Substitutions in a minibinder directed at a bacterial metal-sulfur cluster assembly factor

The binder covers a surface of the target, a bacterial metal-sulfur cluster assembly factor, that is formed mostly by loops. One loop presents a run of methionine, glycine, cysteine and proline, while neighbouring loops and helical segments contribute both nonpolar and charged side chains.

Target sequence: MTIEEKVFEALTNVIDPELGLPITDMGLVYDVKVNDKQAFIKVTLTTMGCPLAGAITEQAREAAEALDEIESASVELVWDPPWSVEMMSDEARMRLGML

Starting design, a helical minibinder of 94 residues: PSRMEFLRAFNRADRRFLDAGLAGDRRGARRALRRTLRAARDYDPQVGRNLRRQHERLTREVRAASPRYARLILRFHRFFNEANMQAVRELENQ

Folding the sequences together gives this model.
């Protein structure tokens, strides 16, 4: 696995506490890049009305920094392209459809 | 307005937009959208611009979808809105 793939896998442990779904399954992780043990992560949210944006970005930073290969991580909240339900995994859409 | 004031006003207006959309009330949806965009612009003009783009994409997706899929899209957004409104209430009670 590449270092970027390891970081992405670590982000599967970041769970939206209100939805109970990994941010990766929600399609909220737009980009992961690693340079010299520094991770640069772009995430979005389903709406700008989310009060937990800071908690989610902090958890994403912490998850990436937990890897031995990563000395520091930065998480940027981005809004382009706008998030869409089509970005969710098939499993996530099925689980929300059953709710 | 404070960040919490924005979040409260935005999520309430967004709920009205989504409910109007699910009911097929196009005039109500447009009114709620104007209120949503005003709340965002008053808080931060860049937030207002981002929300306009988000609503434009959502509207296009809903209009392009079958009636059944359009309802599903709106129901997902309404579910997220409900979670956000609950989270705002919990933060206000701390």
């Amino acid at each position: 696995m590449t270092i970027e793939e390891k970081v992405f896998e670590a982000l599967t442990n970041v769970i939206d506490p209100e939805l109970g779904l990994p941010i990766t399954d929600m399609g909220l992780v737009y980009d992961v890049k690693v340079n010299d043990k520094q991770a640069f992560i772009k995430v979005t949210l389903t709406t700008m009305g989310c009060p937990l944006a800071g908690a989610i970005t902090e958890q994403a930073r912490e998850a990436a920094e937990a890897l031995d290969e990563i000395e520091s991580a930065s998480v940027e909240l981005v809004w382009d392209p706008p998030w869409s339900v089509e970005m969710m995994s098939d499993e996530a859409r099925m689980r929300l459809g059953m709710l | 307005p404070s960040r919490m004031e924005f979040l409260r006003a935005f999520n309430r207006a967004d709920r009205r937009f989504l409910d109007a959309g699910l009911a097929g009330d196009r005039r109500g949806a447009r009114r709620a959208l104007r209120r949503t965009l005003r709340a965002a612009r008053d808080y931060d003009p860049q937030v207002g611009r981002n929300l306009r783009r988000q609503h434009e994409r959502l509207t296009r997706e809903v209009r392009a979808a079958s009636p059944r899929y359009a309802r599903l899209i709106l129901r997902f957004h309404r579910f997220f809105n409900e979670a956000n409104m609950q989270a705002v209430r919990e933060l206000e009670n701390q």

All structures and binding outcomes here are predictions from modelled interfaces, not measurements. Each variant is made from and compared with the current lead, which is initially the starting design.

(1) Binder Phe76, in helix 4, rests against target Val85, Met88, Arg93 and Leu96. For Phe76 to Gln, the prediction is greatly reduced binding. The variant cannot be placed reliably on the target, so its contacts are unknown. A polar amide is probably a poor partner for this largely nonpolar patch.

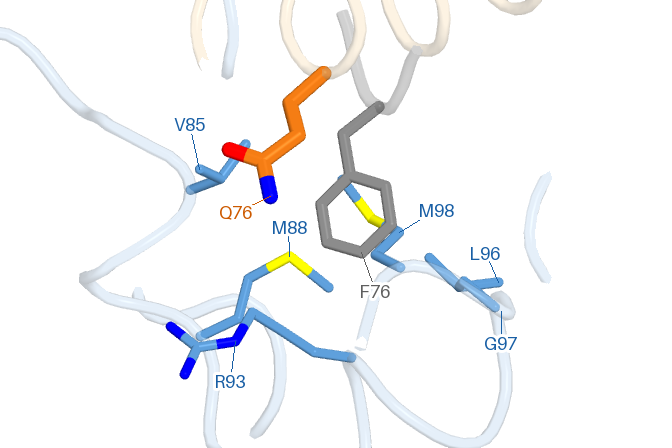
Phe76 to Gln, with the old side chain in gray, the new one in orange and target residues, including Val85, Met88, Arg93 and Leu96, in blue. Throughout, dashed lines are the polar contacts of just the one model drawn; some don't hold up in repeat predictions, and the text doesn't count them.

(2) Asn84 to Ser alters a binder residue in helix 4 that hydrogen-bonds to target Thr47 and lies against Gly49, Cys50 and Pro51. The Ser form is predicted to perform worse than the current lead. Serine only grazes this loop, although binder Gln54 gains contact with target Met48. The shorter side chain apparently lacks the reach to replace the amide.

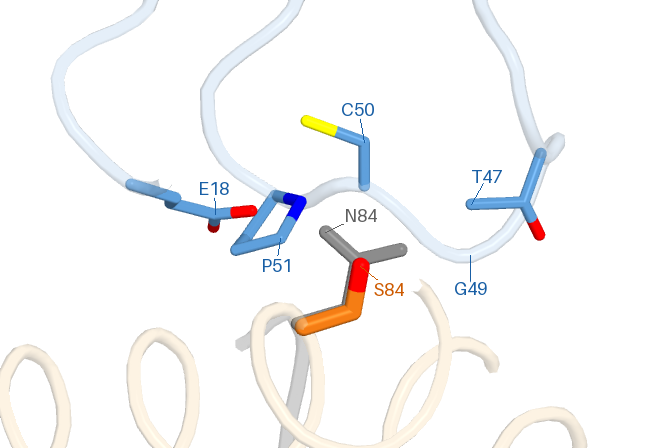
Asn84 to Ser, with target Glu18, Thr47, Gly49, Cys50 and Pro51.

(3) Asn84 to Thr replaces the same binder amide, the hydrogen-bond partner of target Thr47. There is reason to expect that this makes binding much weaker. No dependable bound arrangement emerges. Threonine, like serine, may be too short, and its branch near the backbone could also suit the helix poorly.

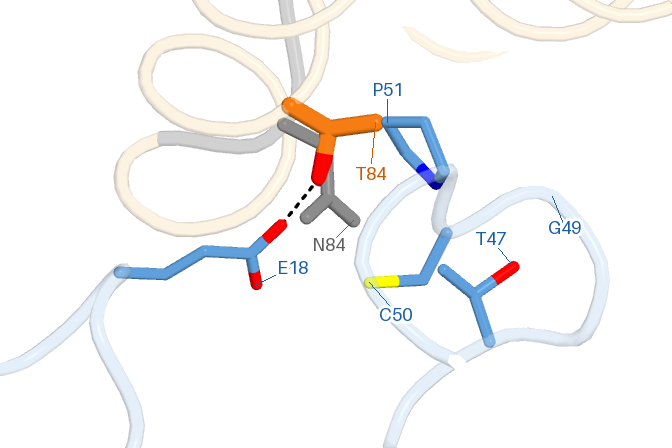
Asn84 to Thr, with target Glu18, Thr47, Gly49, Cys50 and Pro51.

(4) Binder Leu7, in helix 1, covers target Gly49 and Pro51. Following Leu7 to Gln, the target is expected to be bound far less well than by the current lead. The modelled complex is too uncertain to assign contacts. The flat glycine backbone and the proline ring probably favor a nonpolar cover at this position.

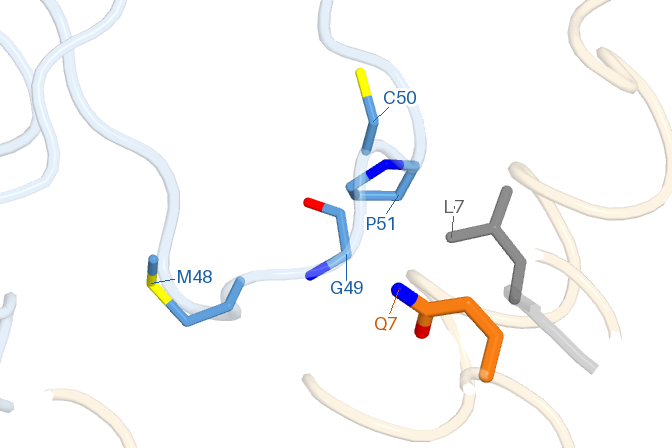
Leu7 to Gln, beside target Met48, Gly49, Cys50 and Pro51.

(5) Val47 to Met and Ala87 to Asp are made together. Binder Val47, in helix 3, touches target Met48, and binder Ala87, in helix 4, touches target Glu18, Pro51 and Leu52. With this pair, the binder ends up with far worse predicted binding and no trustworthy placement. Repulsion between the aspartate and target Glu18 is plausible, as is crowding by the methionine, but the effects cannot be separated.

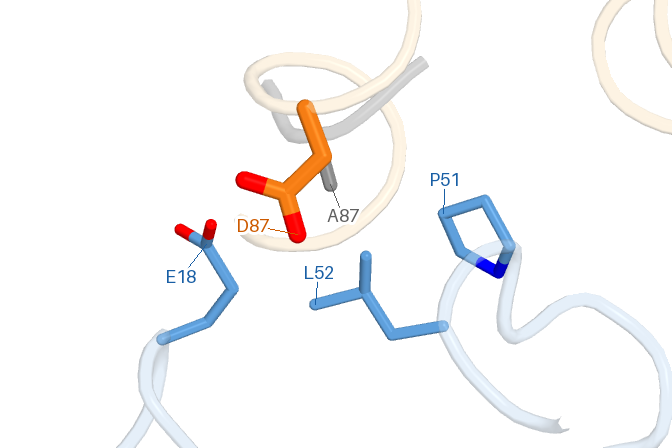
Ala87 to Asp, with the variant laid onto the earlier design's pose beside target Glu18, Pro51 and Leu52.

(6) Binder Phe6, in helix 1, only brushes target Met48. Introduced into the binder, Phe6 to Val lowers the predicted affinity. Valine makes no consistent contact with the target. The loss of so marginal a contact hardly explains the result, and the ring may also support the binder's own fold.

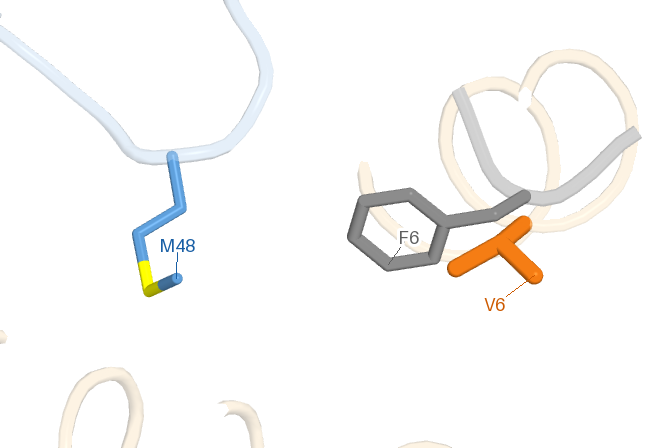
Phe6 to Val, with target Met48.

(7) Binder Asn11, in helix 1, sits against target Gly49 and hydrogen-bonds to its backbone. The prediction for Asn11 to Gln is a large reduction in binding. The variant's position on the target is unresolved. Since glutamine keeps the amide and adds only a methylene group, the hydrogen bond likely depends on exact side-chain length.

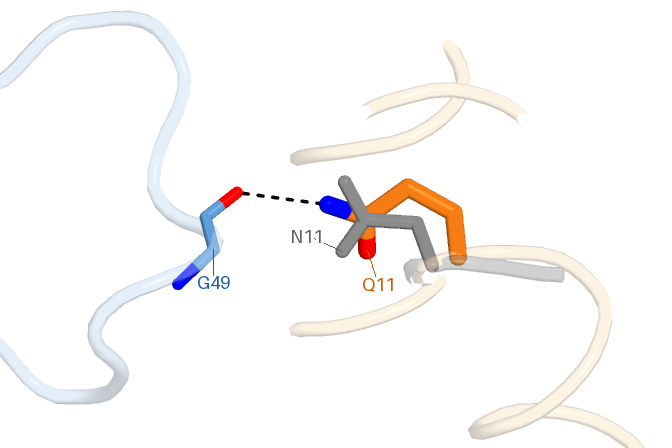
Asn11 to Gln, with target Gly49.

(8) Asn50 to Ser shortens a binder residue in helix 3 that contacts target Met48 and Trp79. This form is predicted to perform worse than the current lead, which is still the starting design. Serine retains Trp79 but loses Met48, and binder Phe79 parts from target Leu99. Poorer coverage of the methionine may account for the decline.

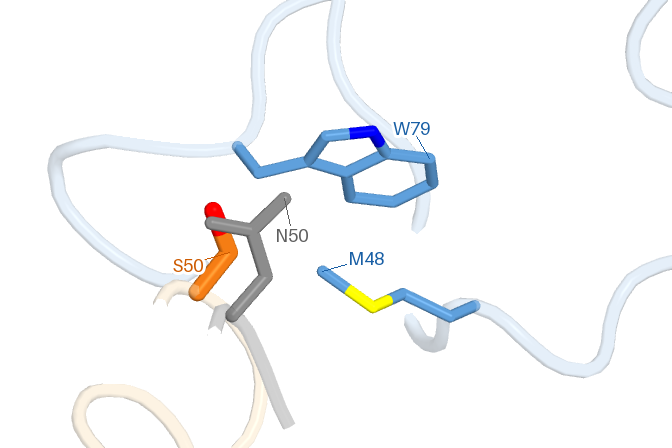
Asn50 to Ser, with target Met48 and Trp79.

(9) Phe76 to Leu replaces the binder ring that lies against target Val85, Met88, Arg93 and Leu96. There is reason to expect much stronger binding, and the variant becomes the current lead. Leucine contacts target Leu19, Leu96 and Met98. Binder Tyr69 trades its hydrogen bond to target Glu86 for contact with Met98, while binder Phe79 and Phe80 lose target Leu99 and Leu96, respectively. Given the glutamine result, the site seems to need a nonpolar residue, and one smaller than phenylalanine may let helix 4 settle more favorably.

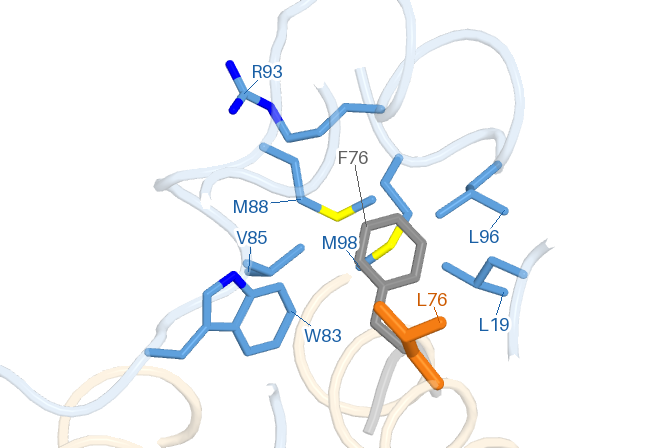
Phe76 to Leu, among target residues including Leu19, Val85, Leu96 and Met98.

(10) In the current lead, binder Ala87 touches target Pro51 and Leu52. Following Ala87 to Met, the target is expected to be bound about as well as before, and the substitution is not retained. Methionine keeps these contacts and reaches target Pro17, while binder Leu76 gains target Val85 and binder Asn84 gains target Glu18. The added contact may only offset the cost of ordering a flexible side chain.

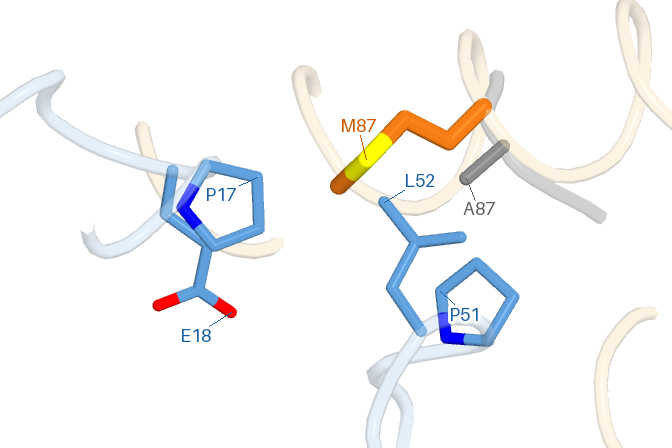
Ala87 to Met, with target Pro17, Glu18, Pro51 and Leu52.

(11) Binder Arg53, in helix 3, makes glancing contact with target Asp80 and Pro82. With Arg53 to Val, the binder ends up with worse predicted binding. Valine sits more closely against Pro82, so direct contacts do not explain the outcome. Arginine may offer longer-range attraction to Asp80, or suit the helix better.

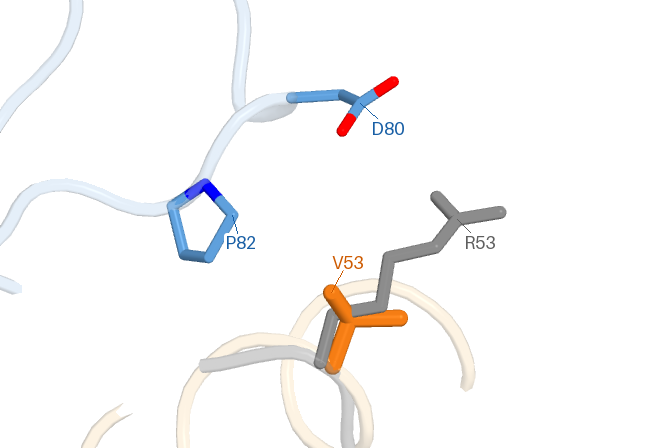
Arg53 to Val, with target Asp80 and Pro82.

(12) Leu7 to Phe enlarges the binder side chain covering target Gly49 and Pro51. The substitution leaves predicted affinity essentially conserved, and the current lead is unchanged. The ring keeps these contacts and adds target Cys50. Together with the glutamine variant, this suggests that nonpolar character matters more here than size.

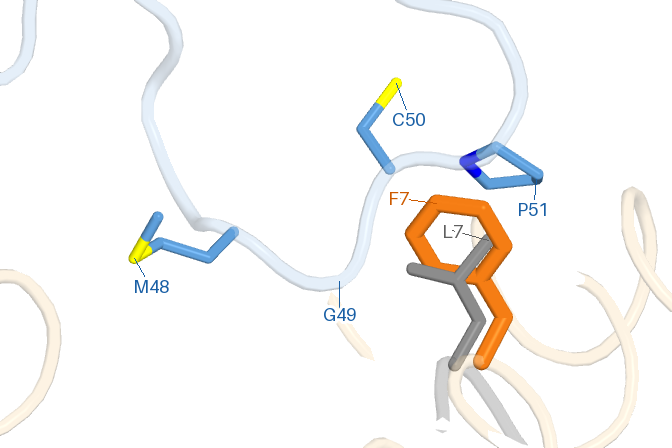
Leu7 to Phe, beside target Met48, Gly49, Cys50 and Pro51.

(13) Phe6 to Ile and Asp14 to Thr are combined in binder helix 1, where the original residues lightly touch target Met48 and Thr47, respectively. The prediction is sharply reduced binding. Neither new residue maintains contact with the target, and binder Phe10 loses target Gly49. Side chains branched near the backbone may disturb the helix, consistent with Phe6 to Val, although neither substitution can be blamed alone.

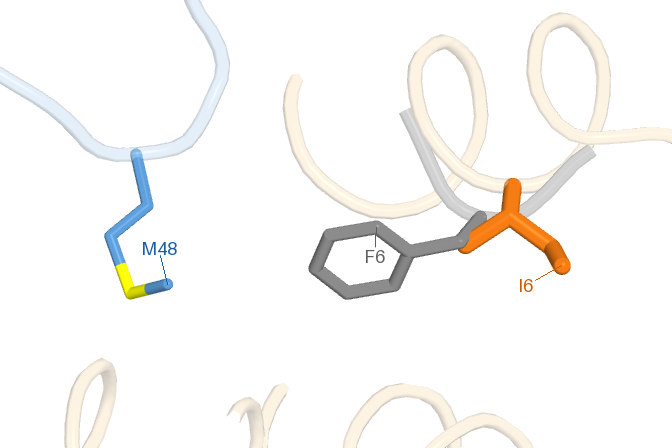
Phe6 to Ile, with target Met48.

(14) Phe80 to Ile changes a binder residue in helix 4 that contacts target Glu18, Leu19, Met26, Thr46 and Trp83. The Ile form is predicted to perform better than the current lead and replaces it, carrying Leu76 forward. Isoleucine keeps Glu18, Leu19 and Thr46, and binder Asn84 gains contact with target Glu18. A more compact nonpolar residue may allow the helix to approach this loop more closely.

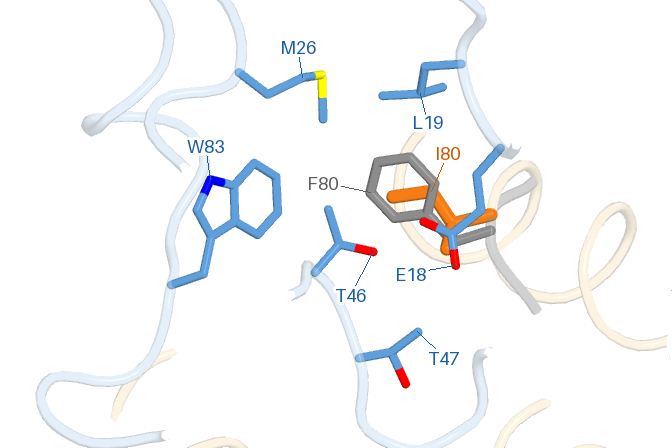
Phe80 to Ile, among target residues including Glu18, Leu19, Met26, Thr46 and Trp83.

(15) Leu51 to Ala and Phe79 to Arg are made together. Binder Leu51, in helix 3, contacts target Met48, and binder Phe79, in helix 4, contacts target Leu19. There is reason to expect stronger binding, and both substitutions join the current lead. Alanine scarcely reaches Met48, but binder Phe6 now rests against it, and binder Gln54 hydrogen-bonds to its backbone and touches target Thr47. Arginine preserves the Leu19 contact. Alanine may make room for the target loop, and arginine may complement nearby target Glu18, but their individual contributions are unknown.

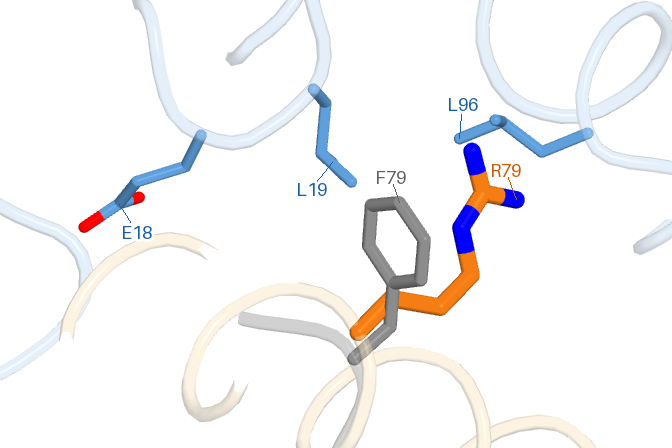
Phe79 to Arg, with target Glu18, Leu19 and Leu96.

(16) Leu76 to Asp is paired with Ile80 to Tyr. In the current lead, binder Leu76 contacts target Leu19, Val85 and Met98, and binder Ile80 contacts target Glu18, Leu19, Thr46 and Trp83. Introduced together, the substitutions severely compromise predicted affinity. Aspartate loses Leu19, tyrosine exchanges Glu18 for Met26, and binder Asn84 loses its hydrogen bond and packing with target Glu18. A charge in a nonpolar patch and the return of a bulky ring could each contribute.

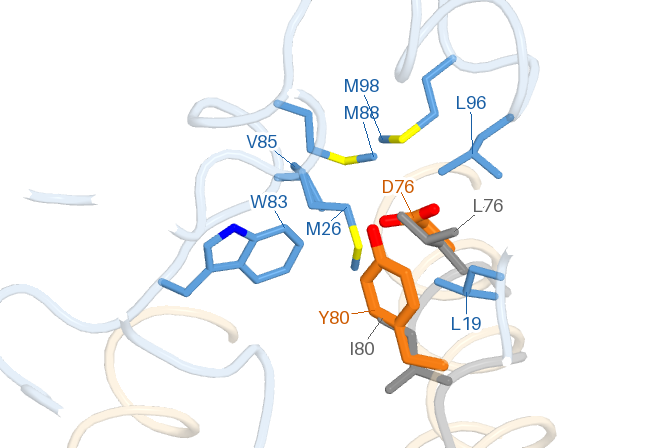
Ile80 to Tyr and Leu76 to Asp, among target residues including Leu19, Met26, Trp83, Val85 and Met98.

The best design overall is variant 15, which carries Leu51 to Ala, Phe76 to Leu, Phe79 to Arg and Phe80 to Ile. Its interface is modelled with confidence, and its predicted binding is far better than that of the starting design.

Final sequence: PSRMEFLRAFNRADRRFLDAGLAGDRRGARRALRRTLRAARDYDPQVGRNARRQHERLTREVRAASPRYARLILRLHRRINEANMQAVRELENQ

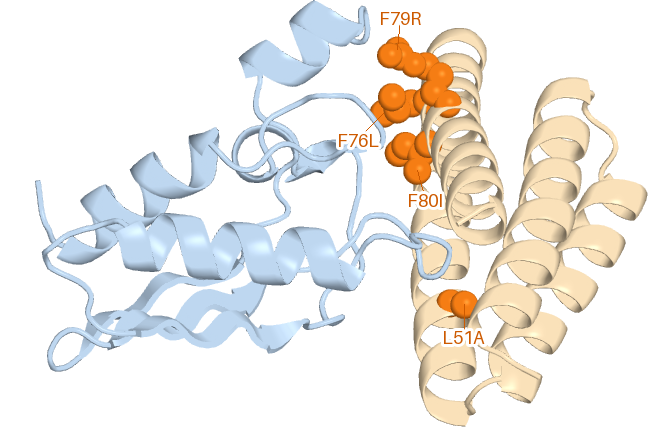
The final complex, with the target in pale blue, the binder in pale orange and the side chains that differ from the start as orange spheres.

The predictions favor a binder that closely encloses the target loop from Thr47 to Pro51. This calls for asparagine at binder positions 11 and 84, which in the final model hydrogen-bond to the target's Gly49 backbone and Glu18, respectively, and for leucine or phenylalanine at position 7. Binder Phe6 and Asn50 are best kept beside target Met48, as is binder Arg53 near target Asp80. Binder Arg3, Gln54, Arg57 and Glu61 supply further modelled hydrogen bonds but are untested.

Around target Leu19, the predictions favor medium-sized aliphatic side chains, with leucine at binder position 76 giving the largest gain and isoleucine at 80 adding to it. Binder Ala51 and Arg79 are supported only as a pair. Extra contact alone, as with methionine at 87, brings no predicted benefit. The changes to avoid are polar residues at 7 or 76, a longer amide at 11, short hydroxyl side chains at 84, valine at 6 or 53 and, less certainly, an acidic residue at 87 or a return to aromatic bulk at 80.